The target was a toxin from Cytophagales.

Target sequence: MVLYQLSPAAEEDLIAIWLYLAENASEQVADNIIDELSDACQHLAQNPLTGRNRNELRKDLRSFPVSSYLIFYDIIALNHIVVRRVLHQRRDVNTILEG

Starting nanobody, numbered sequentially along the chain: QVQLQESGGGLVQAGGSLTLSCAVSGLIVRPHGVGWFRQAPGKEREFVAAIRVGSGTTYYTDSVKGRFTISRDNAKNTVFLQMNSLKPEDTAVYYCAASRVVSFGNYSLPEGYSYWGQGTQVTVSS

In silico complex, binder last:
């Protein structure tokens, strides 16, 4: 039973978050934040409509805040999401997502 | 250049113990999750145990709960599987699996892991 998938870009985002926190805080803080983000992805897969609709950014995209980050995801099916990006909430999301 | 190296497998009598090790190298970041899977001849690969490296939260399949203990040494990027009270039905090739970023809703699924070891044989004689 697959609950969620990470896109390649989302995987890279999480790696970057870990590296940033490990350098600027500690490895323990970095590990804990990744755990929080992963737990949130699990909950979103089980309750996909919880996140805010973000059609202004991309059709059917949703977002959900966790700590200082936003999880952006698509709903693929009941109980199945694809996480597209995980971005710091201060980032210019429009510029990043427009590419 | 990511490598998972299993060790500690072997032949043991029923009721005995073994400790398996999985050393992870070649990753810039610590793996988020590490799991153990096993496969007996003619059977599907099955989940045994997993650990979240950060929190230390552990997961076990029912048939090993109370007998096996998964643990970690984050400083050495090594995960251990202590196997006690071994039974002939525990005979299998044991595989270590890891992911830098893992969907731990999928900890029991092979698809949740990006890197795999070559396996180590555990044989439990009656």
């Amino acid at each position: 039973m697959v609950l969620y998938q990470l896109s390649p870009a989302a995987e890279e985002d999480l790696i970057a978050i870990w590296l940033y926190l490990a350098e600027n805080a500690s490895e323990q803080v970095a590990d804990n934040i990744i755990d929080e983000l992963s737990d949130a992805c699990q909950h979103l897969a089980q309750n996909p409509l919880t996140g805010r609709n973000r059609n202004e950014l991309r059709k059917d995209l949703r977002s959900f805040p966790v700590s200082s980050y936003l999880i952006f995801y698509d709903i693929i099916a009941l109980n199945h999401i694809v996480v597209r990006r995980v971005l710091h909430q201060r980032r210019d999301v429009n510029t990043i997502l427009e590419g | 250049q990511v490598q998972l190296q299993e060790s500690g497998g072997g032949l043991v009598q029923a009721g005995g113990s073994l400790t398996l090790s999985c050393a992870v190298s070649g990753l810039i970041v610590r793996p988020h999750g590490v799991g153990w899977f096993r496969q007996a001849p003619g059977k599907e690969r099955e989940f045994v145990a997993a650990i979240r490296v950060g929190s230390g939260t552990t997961y076990y399949t029912d048939s090993v709960k109370g007998r096996f203990t998964i643990s970690r040494d984050n400083a050495k990027n090594t995960v251990f599987l202590q196997m006690n009270s071994l039974k002939p039905e525990d005979t299998a090739v044991y595989y270590c699996a890891a992911s830098r970023v893992v969907s731990f809703g999928n900890y029991s699924l092979p698809e949740g892991y990006s890197y795999w070891g070559q396996g180590t044989q555990v044989t439990v004689s009656s």

All structures here were computed, so every effect on binding is a prediction and not a measurement.

The first variant, V29W/N106Y, greatly improved predicted binding over the starting nanobody. In CDR1, V29 had rested against the target's W18 and L19, and the larger tryptophan kept both while reaching I15. A broad aromatic ring plausibly covered this hydrophobic helix face more fully. In CDR3, position 106 only grazed the target's N-terminus with either side chain. Elsewhere, the binder's R52 gained a salt bridge to the target's D35. The contacts pointed toward W29, although neither mutation was tested alone. This variant became the template, the design on which further mutations were made.

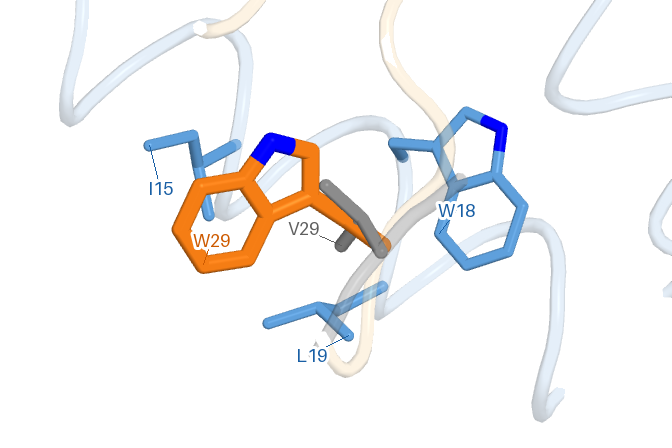
V29W beside the target's I15, W18 and L19, with the old side chain in gray, the new one in orange and target residues in blue. In every panel, a dashed line is a polar contact in that particular model; only those that persist from model to model count as bonds in the text.

F104N, in CDR3, scored above the template. The phenylalanine had only brushed the target's strand from L3 to L6, whereas the asparagine lay against Y4 and made a backbone hydrogen bond to it. The smaller, polar residue may have let the loop settle closer to the strand. The binder's R52 lost its hydrogen bond to the backbone of the target's D35, but the mutation was carried forward.

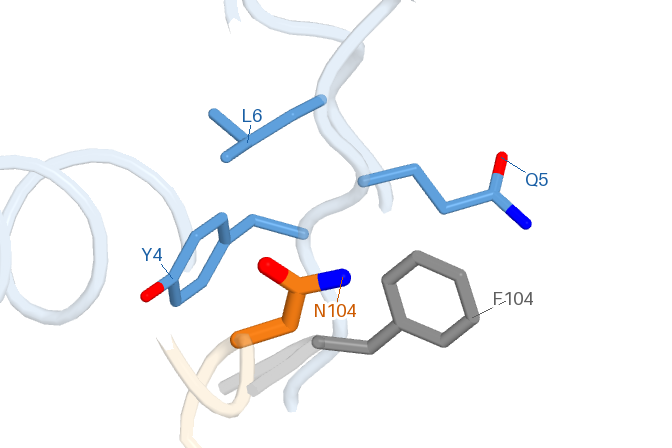
F104N next to the target's Y4, Q5 and L6.

With G54Y/S55D/G105N/Y106T, predicted binding was sharply reduced, and the nanobody could no longer be placed reliably on the target. G54 and S55 in CDR2 had sat at the edge of contact near the target's D35, so an aspartate at 55 may have met charge repulsion. The variant also replaced two glycines and gave up Y106, which in this template touched the target's M1 and L3. Any of these could have contributed, and the template was kept.

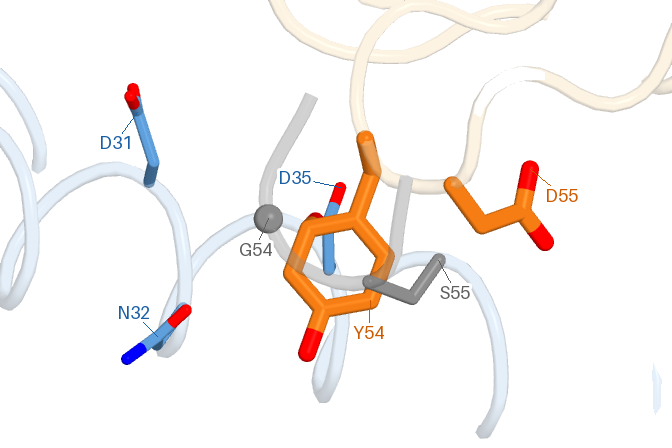
G54Y and S55D with the target's D31, N32 and D35.

G54R/V102N was predicted to be very harmful and yielded no trustworthy complex. V102 in CDR3 had nestled against the target's L6, L14 and S38, a largely hydrophobic site where an amide would probably lack hydrogen-bond partners. Arginine at 54 might have seemed a match for the target's nearby D31 and D35, but its effect could not be separated from that of V102N.

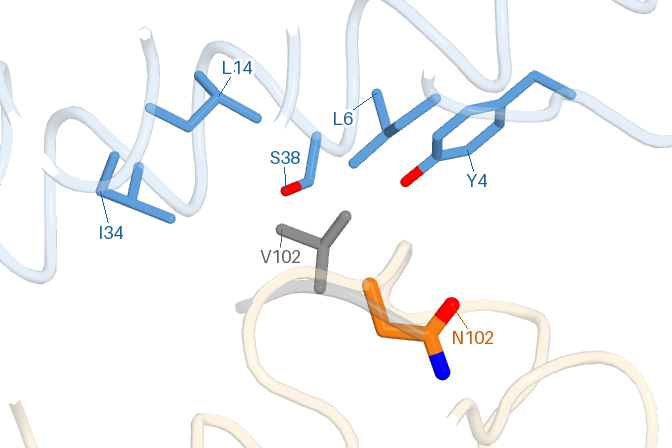
V102N among the target's Y4, L6, L14, I34 and S38.

The variant I28V/V101A/G105R/L109Y fell far below the template, again without a dependable binding mode. The binder's I28 had touched the target's L19, and V101 had covered E11, L14 and I15, so shortening both probably removed useful nonpolar surface. The other mutations added bulk in CDR3, at G105 near the target's Y4 and Q42 and at L109 against its M1. No single cause could be assigned.

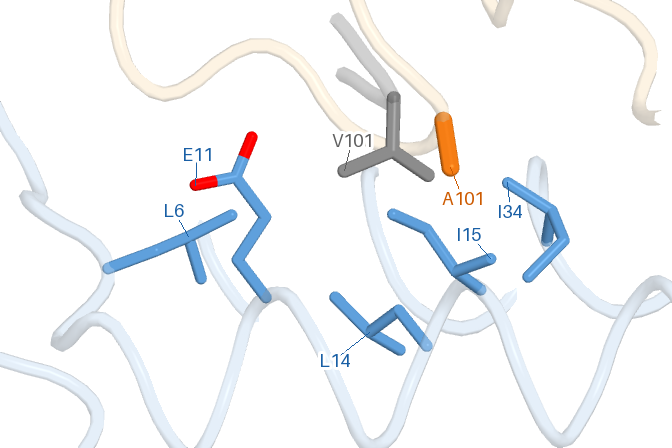
V101A with the target's L6, E11, L14, I15 and I34.

Predicted binding was also greatly reduced by R30Y/H32S in CDR1. R30 had lain along the target's W18 and formed salt bridges with E27 and D31, while the tyrosine kept only the W18 contact. H32 had touched the target's I34 and hydrogen-bonded to D35, but the short serine made no lasting contact. The nanobody shifted, pulling its I28 away from the target's L19 and its W29 away from I15 and W18. Together, the original pair seemed to hold CDR1 in position.

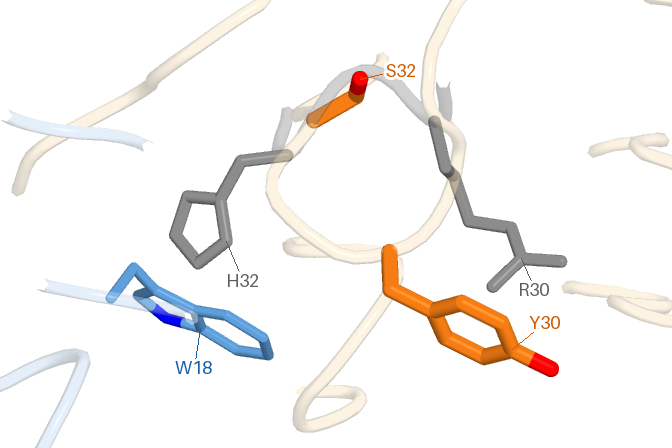
R30Y and H32S near the target's W18, with the old binder overlaid on the new pose.

R52K, in CDR2, was predicted to be harmless but brought no gain. Arginine had formed salt bridges with the target's D35 and D39, and lysine retained the one to D39. A positive charge within reach of D39 appeared to be sufficient. The template kept R52.

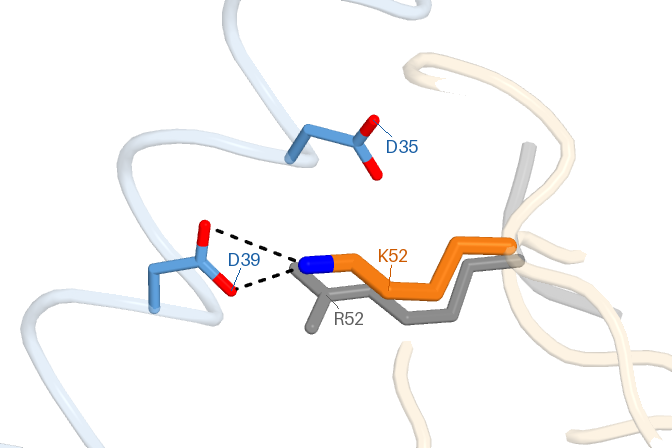
R52K facing the target's D35 and D39.

R30H scored far below the template. Histidine still touched the target's W18 and E27, but the salt bridges to E27 and D31 became ordinary hydrogen bonds. Because histidine is shorter and mostly neutral, it probably matched this acidic pair less well. New hydrogen bonds from CDR2 to the target's Q28 and D35 did not compensate, and the binder's Y106 lost contact with M1.

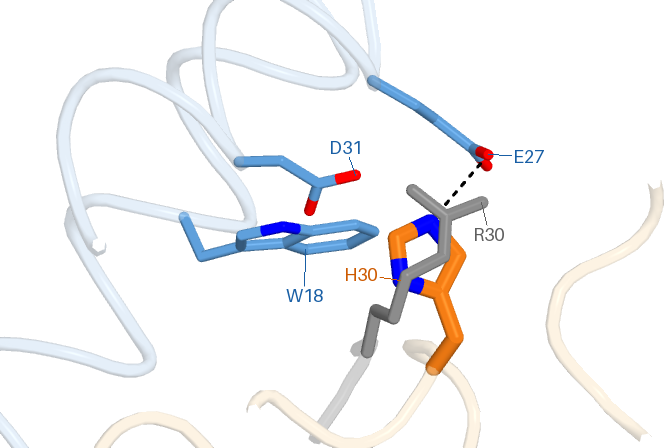
R30H with the target's W18, E27 and D31.

V101T left predicted binding essentially unchanged. Threonine, which has much the same shape as valine, kept the contacts with the target's L14 and I15 and offered its hydroxyl to E11. That hydrogen bond may have offset the cost of placing a polar group at a partly hydrophobic site. The mutation was not adopted.

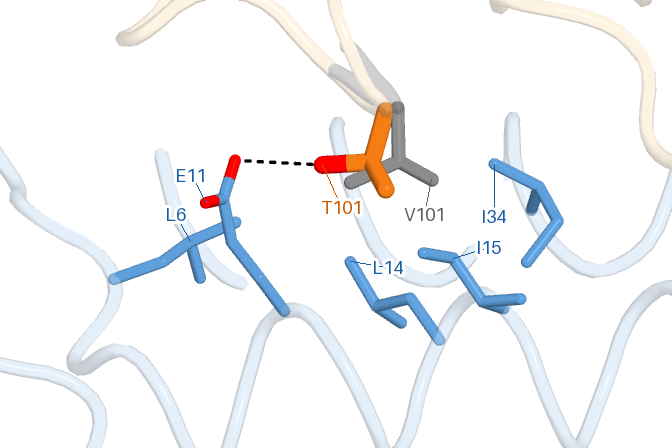
V101T amid the target's L6, E11, L14, I15 and I34.

R30K was predicted to be strongly harmful. Lysine preserved the salt bridges to the target's E27 and D31 but lost arginine's close fit against those residues and W18. The binder's I28, V53 and V101 also lost contacts, although S55 and Y106 gained some. Histidine had kept much of the fit without the charge, and lysine kept the charge without the fit. The likely lesson was that this site needed both, as supplied by arginine's flat, charged guanidinium group.

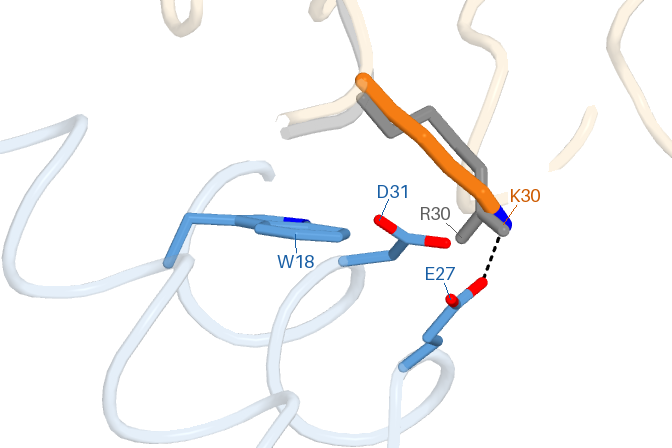
R30K alongside the target's W18, E27 and D31.

For R52H/N104V/Y106W/L109Y, predicted binding was heavily reduced, and no credible arrangement of the complex emerged. Histidine at 52 removed the dependable positive charge facing the target's D35 and D39. In CDR3, valine replaced the asparagine that had sat against the target's Y4, while larger rings at 106 and 109 had to fit near M1 and L3. Lost charge and crowding were both possible explanations.

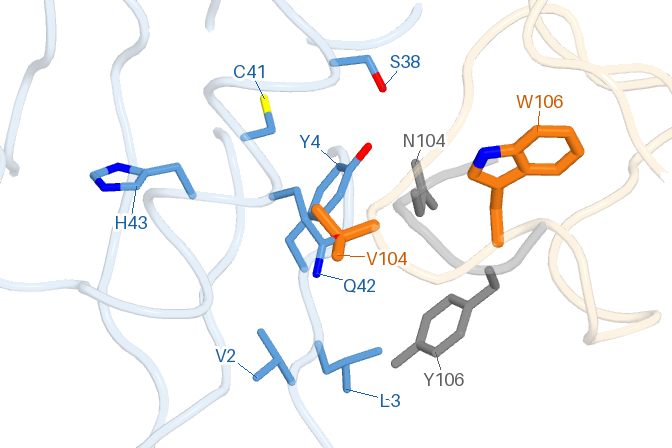
N104V and Y106W near the target's V2, L3, Y4, S38, C41, Q42 and H43, with the variant overlaid on the earlier design's pose.

H32K/Y107T scored well below the template, by a large margin, and its placement on the target was uncertain. Lysine could in principle have paired with the target's D35, but it lacked the compact ring with which H32 both touched I34 and bonded to D35. In CDR3, Y107 had hydrogen-bonded to the target's S38, which the much shorter threonine probably could not reach. Either loss might have mattered.

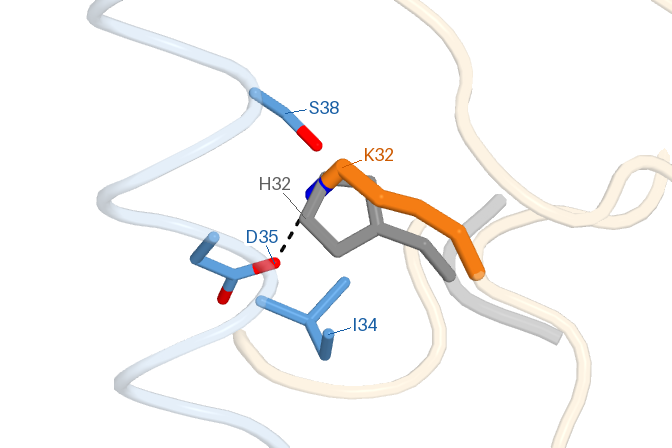
H32K by the target's I34, D35 and S38.

R52K/S55K/V101I/S103G improved predicted binding. In CDR2, K52 again kept only the salt bridge to the target's D39. K55, replacing a serine that had scarcely reached the target, formed salt bridges with D35 and D39 and a backbone hydrogen bond to D35. In CDR3, I101 met the same target residues as valine, E11, L14 and I15. S103 had made no stable contact, but glycine there made a backbone hydrogen bond to the target's Y4. The binder's G105 and Y106 also engaged Q42, and R100 settled against E11. Since R52K alone had been neutral, the gain probably involved the other mutations, though none of them was isolated. All four entered the new template.

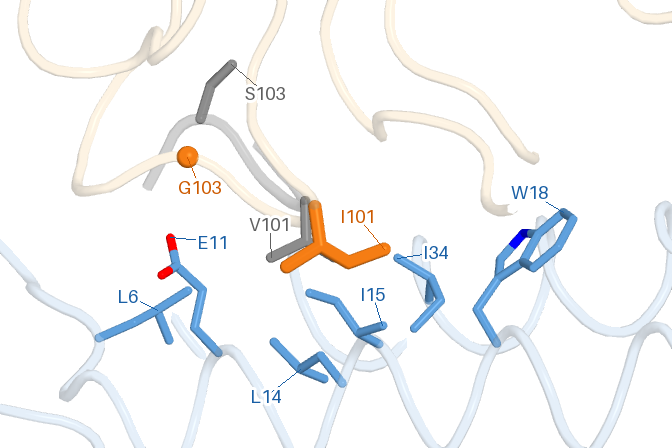
V101I and S103G, shown with the target's L6, E11, L14, I15, W18 and I34.

Predicted binding was about unchanged by K55Y. Tyrosine gave up the salt bridges but kept the backbone hydrogen bond to the target's D35, spread over N32, D35 and E36, and hydrogen-bonded to E36. Meanwhile the binder's K52 picked up a salt bridge to D35, and G105 lost its bond to Q42. Position 55 evidently did not need a charge, perhaps because the ring's contacts and K52 made up the difference. The template retained K55.

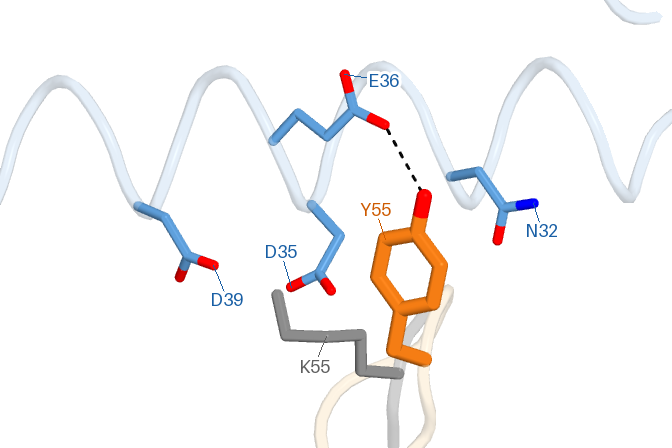
K55Y with the target's N32, D35, E36 and D39.

H32N/G54E was predicted to be severely harmful, leaving no reliable model of the complex. Asparagine could still form hydrogen bonds but offered less surface to the target's I34 than histidine had. Glutamate at 54 brought negative charge toward the target's D31 and D35. Every variant that altered H32 or G54 had fared badly, but each carried other mutations, so the need for these residues remained an inference.

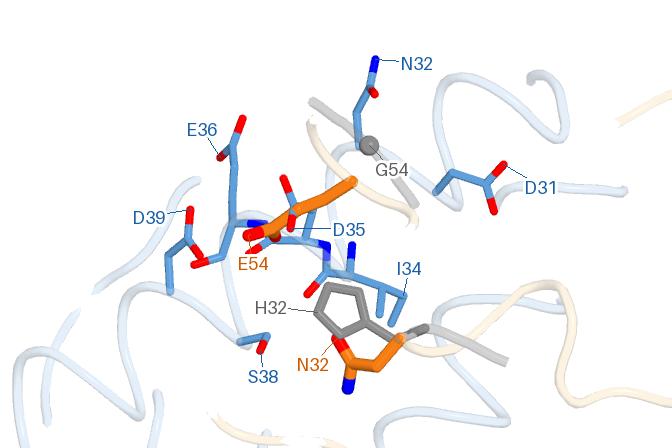
G54E and H32N near the target's D31, N32, I34, D35, E36, S38 and D39, with the variant overlaid on the earlier design's pose.

G103I/N104D scored below the template. Isoleucine lost glycine's backbone hydrogen bond to the target's Y4 and only skimmed that residue. In this template, N104 had touched the target's Q5 and hydrogen-bonded to the backbone of L6. Aspartate, whose side chain cannot normally donate a hydrogen bond, kept only the Q5 contact. The binder's G105 and Y106 also let go of Q42, while R100 gained a contact with I15. The pair seemed to loosen CDR3 along the strand and was not kept.

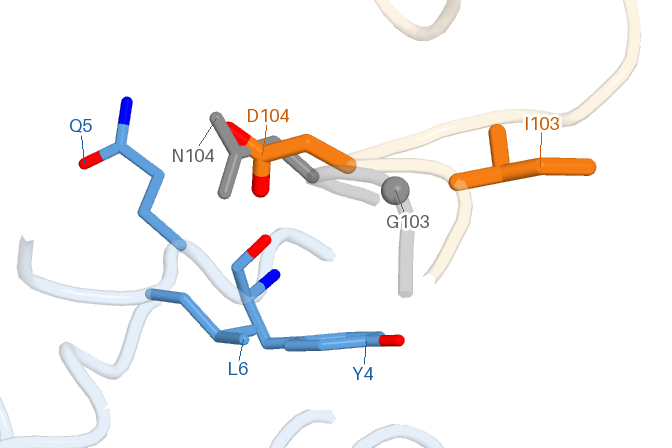
N104D and G103I along the target's Y4, Q5 and L6.

The best design overall carried V29W/R52K/S55K/V101I/S103G/F104N/N106Y. It scored far above the starting nanobody, and its interface was predicted with confidence.

Final sequence: QVQLQESGGGLVQAGGSLTLSCAVSGLIWRPHGVGWFRQAPGKEREFVAAIKVGKGTTYYTDSVKGRFTISRDNAKNTVFLQMNSLKPEDTAVYYCAASRIVGNGYYSLPEGYSYWGQGTQVTVSS

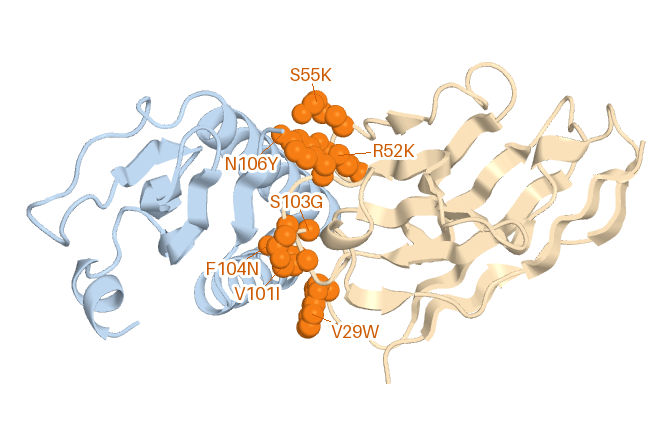
The whole final complex, with the target in pale blue, the binder in pale orange and side chains that differ from the start as orange spheres.

On the target's hydrophobic helix face, the predictions favored I28 against L19 and a large aromatic, W29, against I15 and W18. The clearest requirement was binder R30, lying on the target's W18 while pairing with E27 and D31, where neither lysine nor histidine could substitute. H32 appeared to suit the target's I34 and D35. Facing the target's D35 and D39, arginine or lysine served at binder position 52, and lysine or tyrosine at 55.

In CDR3, the predictions favored R100 near the target's E11 and E12, a beta-branched residue at 101 over L14 and I15, and V102 against L6 and L14. Along the target's strand from Y4 to L6, the preferred loop was G103, N104 and G105, small residues that allowed hydrogen bonds involving the backbone. Y106 and L109 then covered the target's N-terminus.

Besides replacing R30, the changes to avoid were known only from combined mutations and were therefore less certain. They included acidic residues at binder positions 54, 55 or 104, replacing H32 or G54, shrinking 101, making 102 polar, and adding bulk at 103, 105 or 109.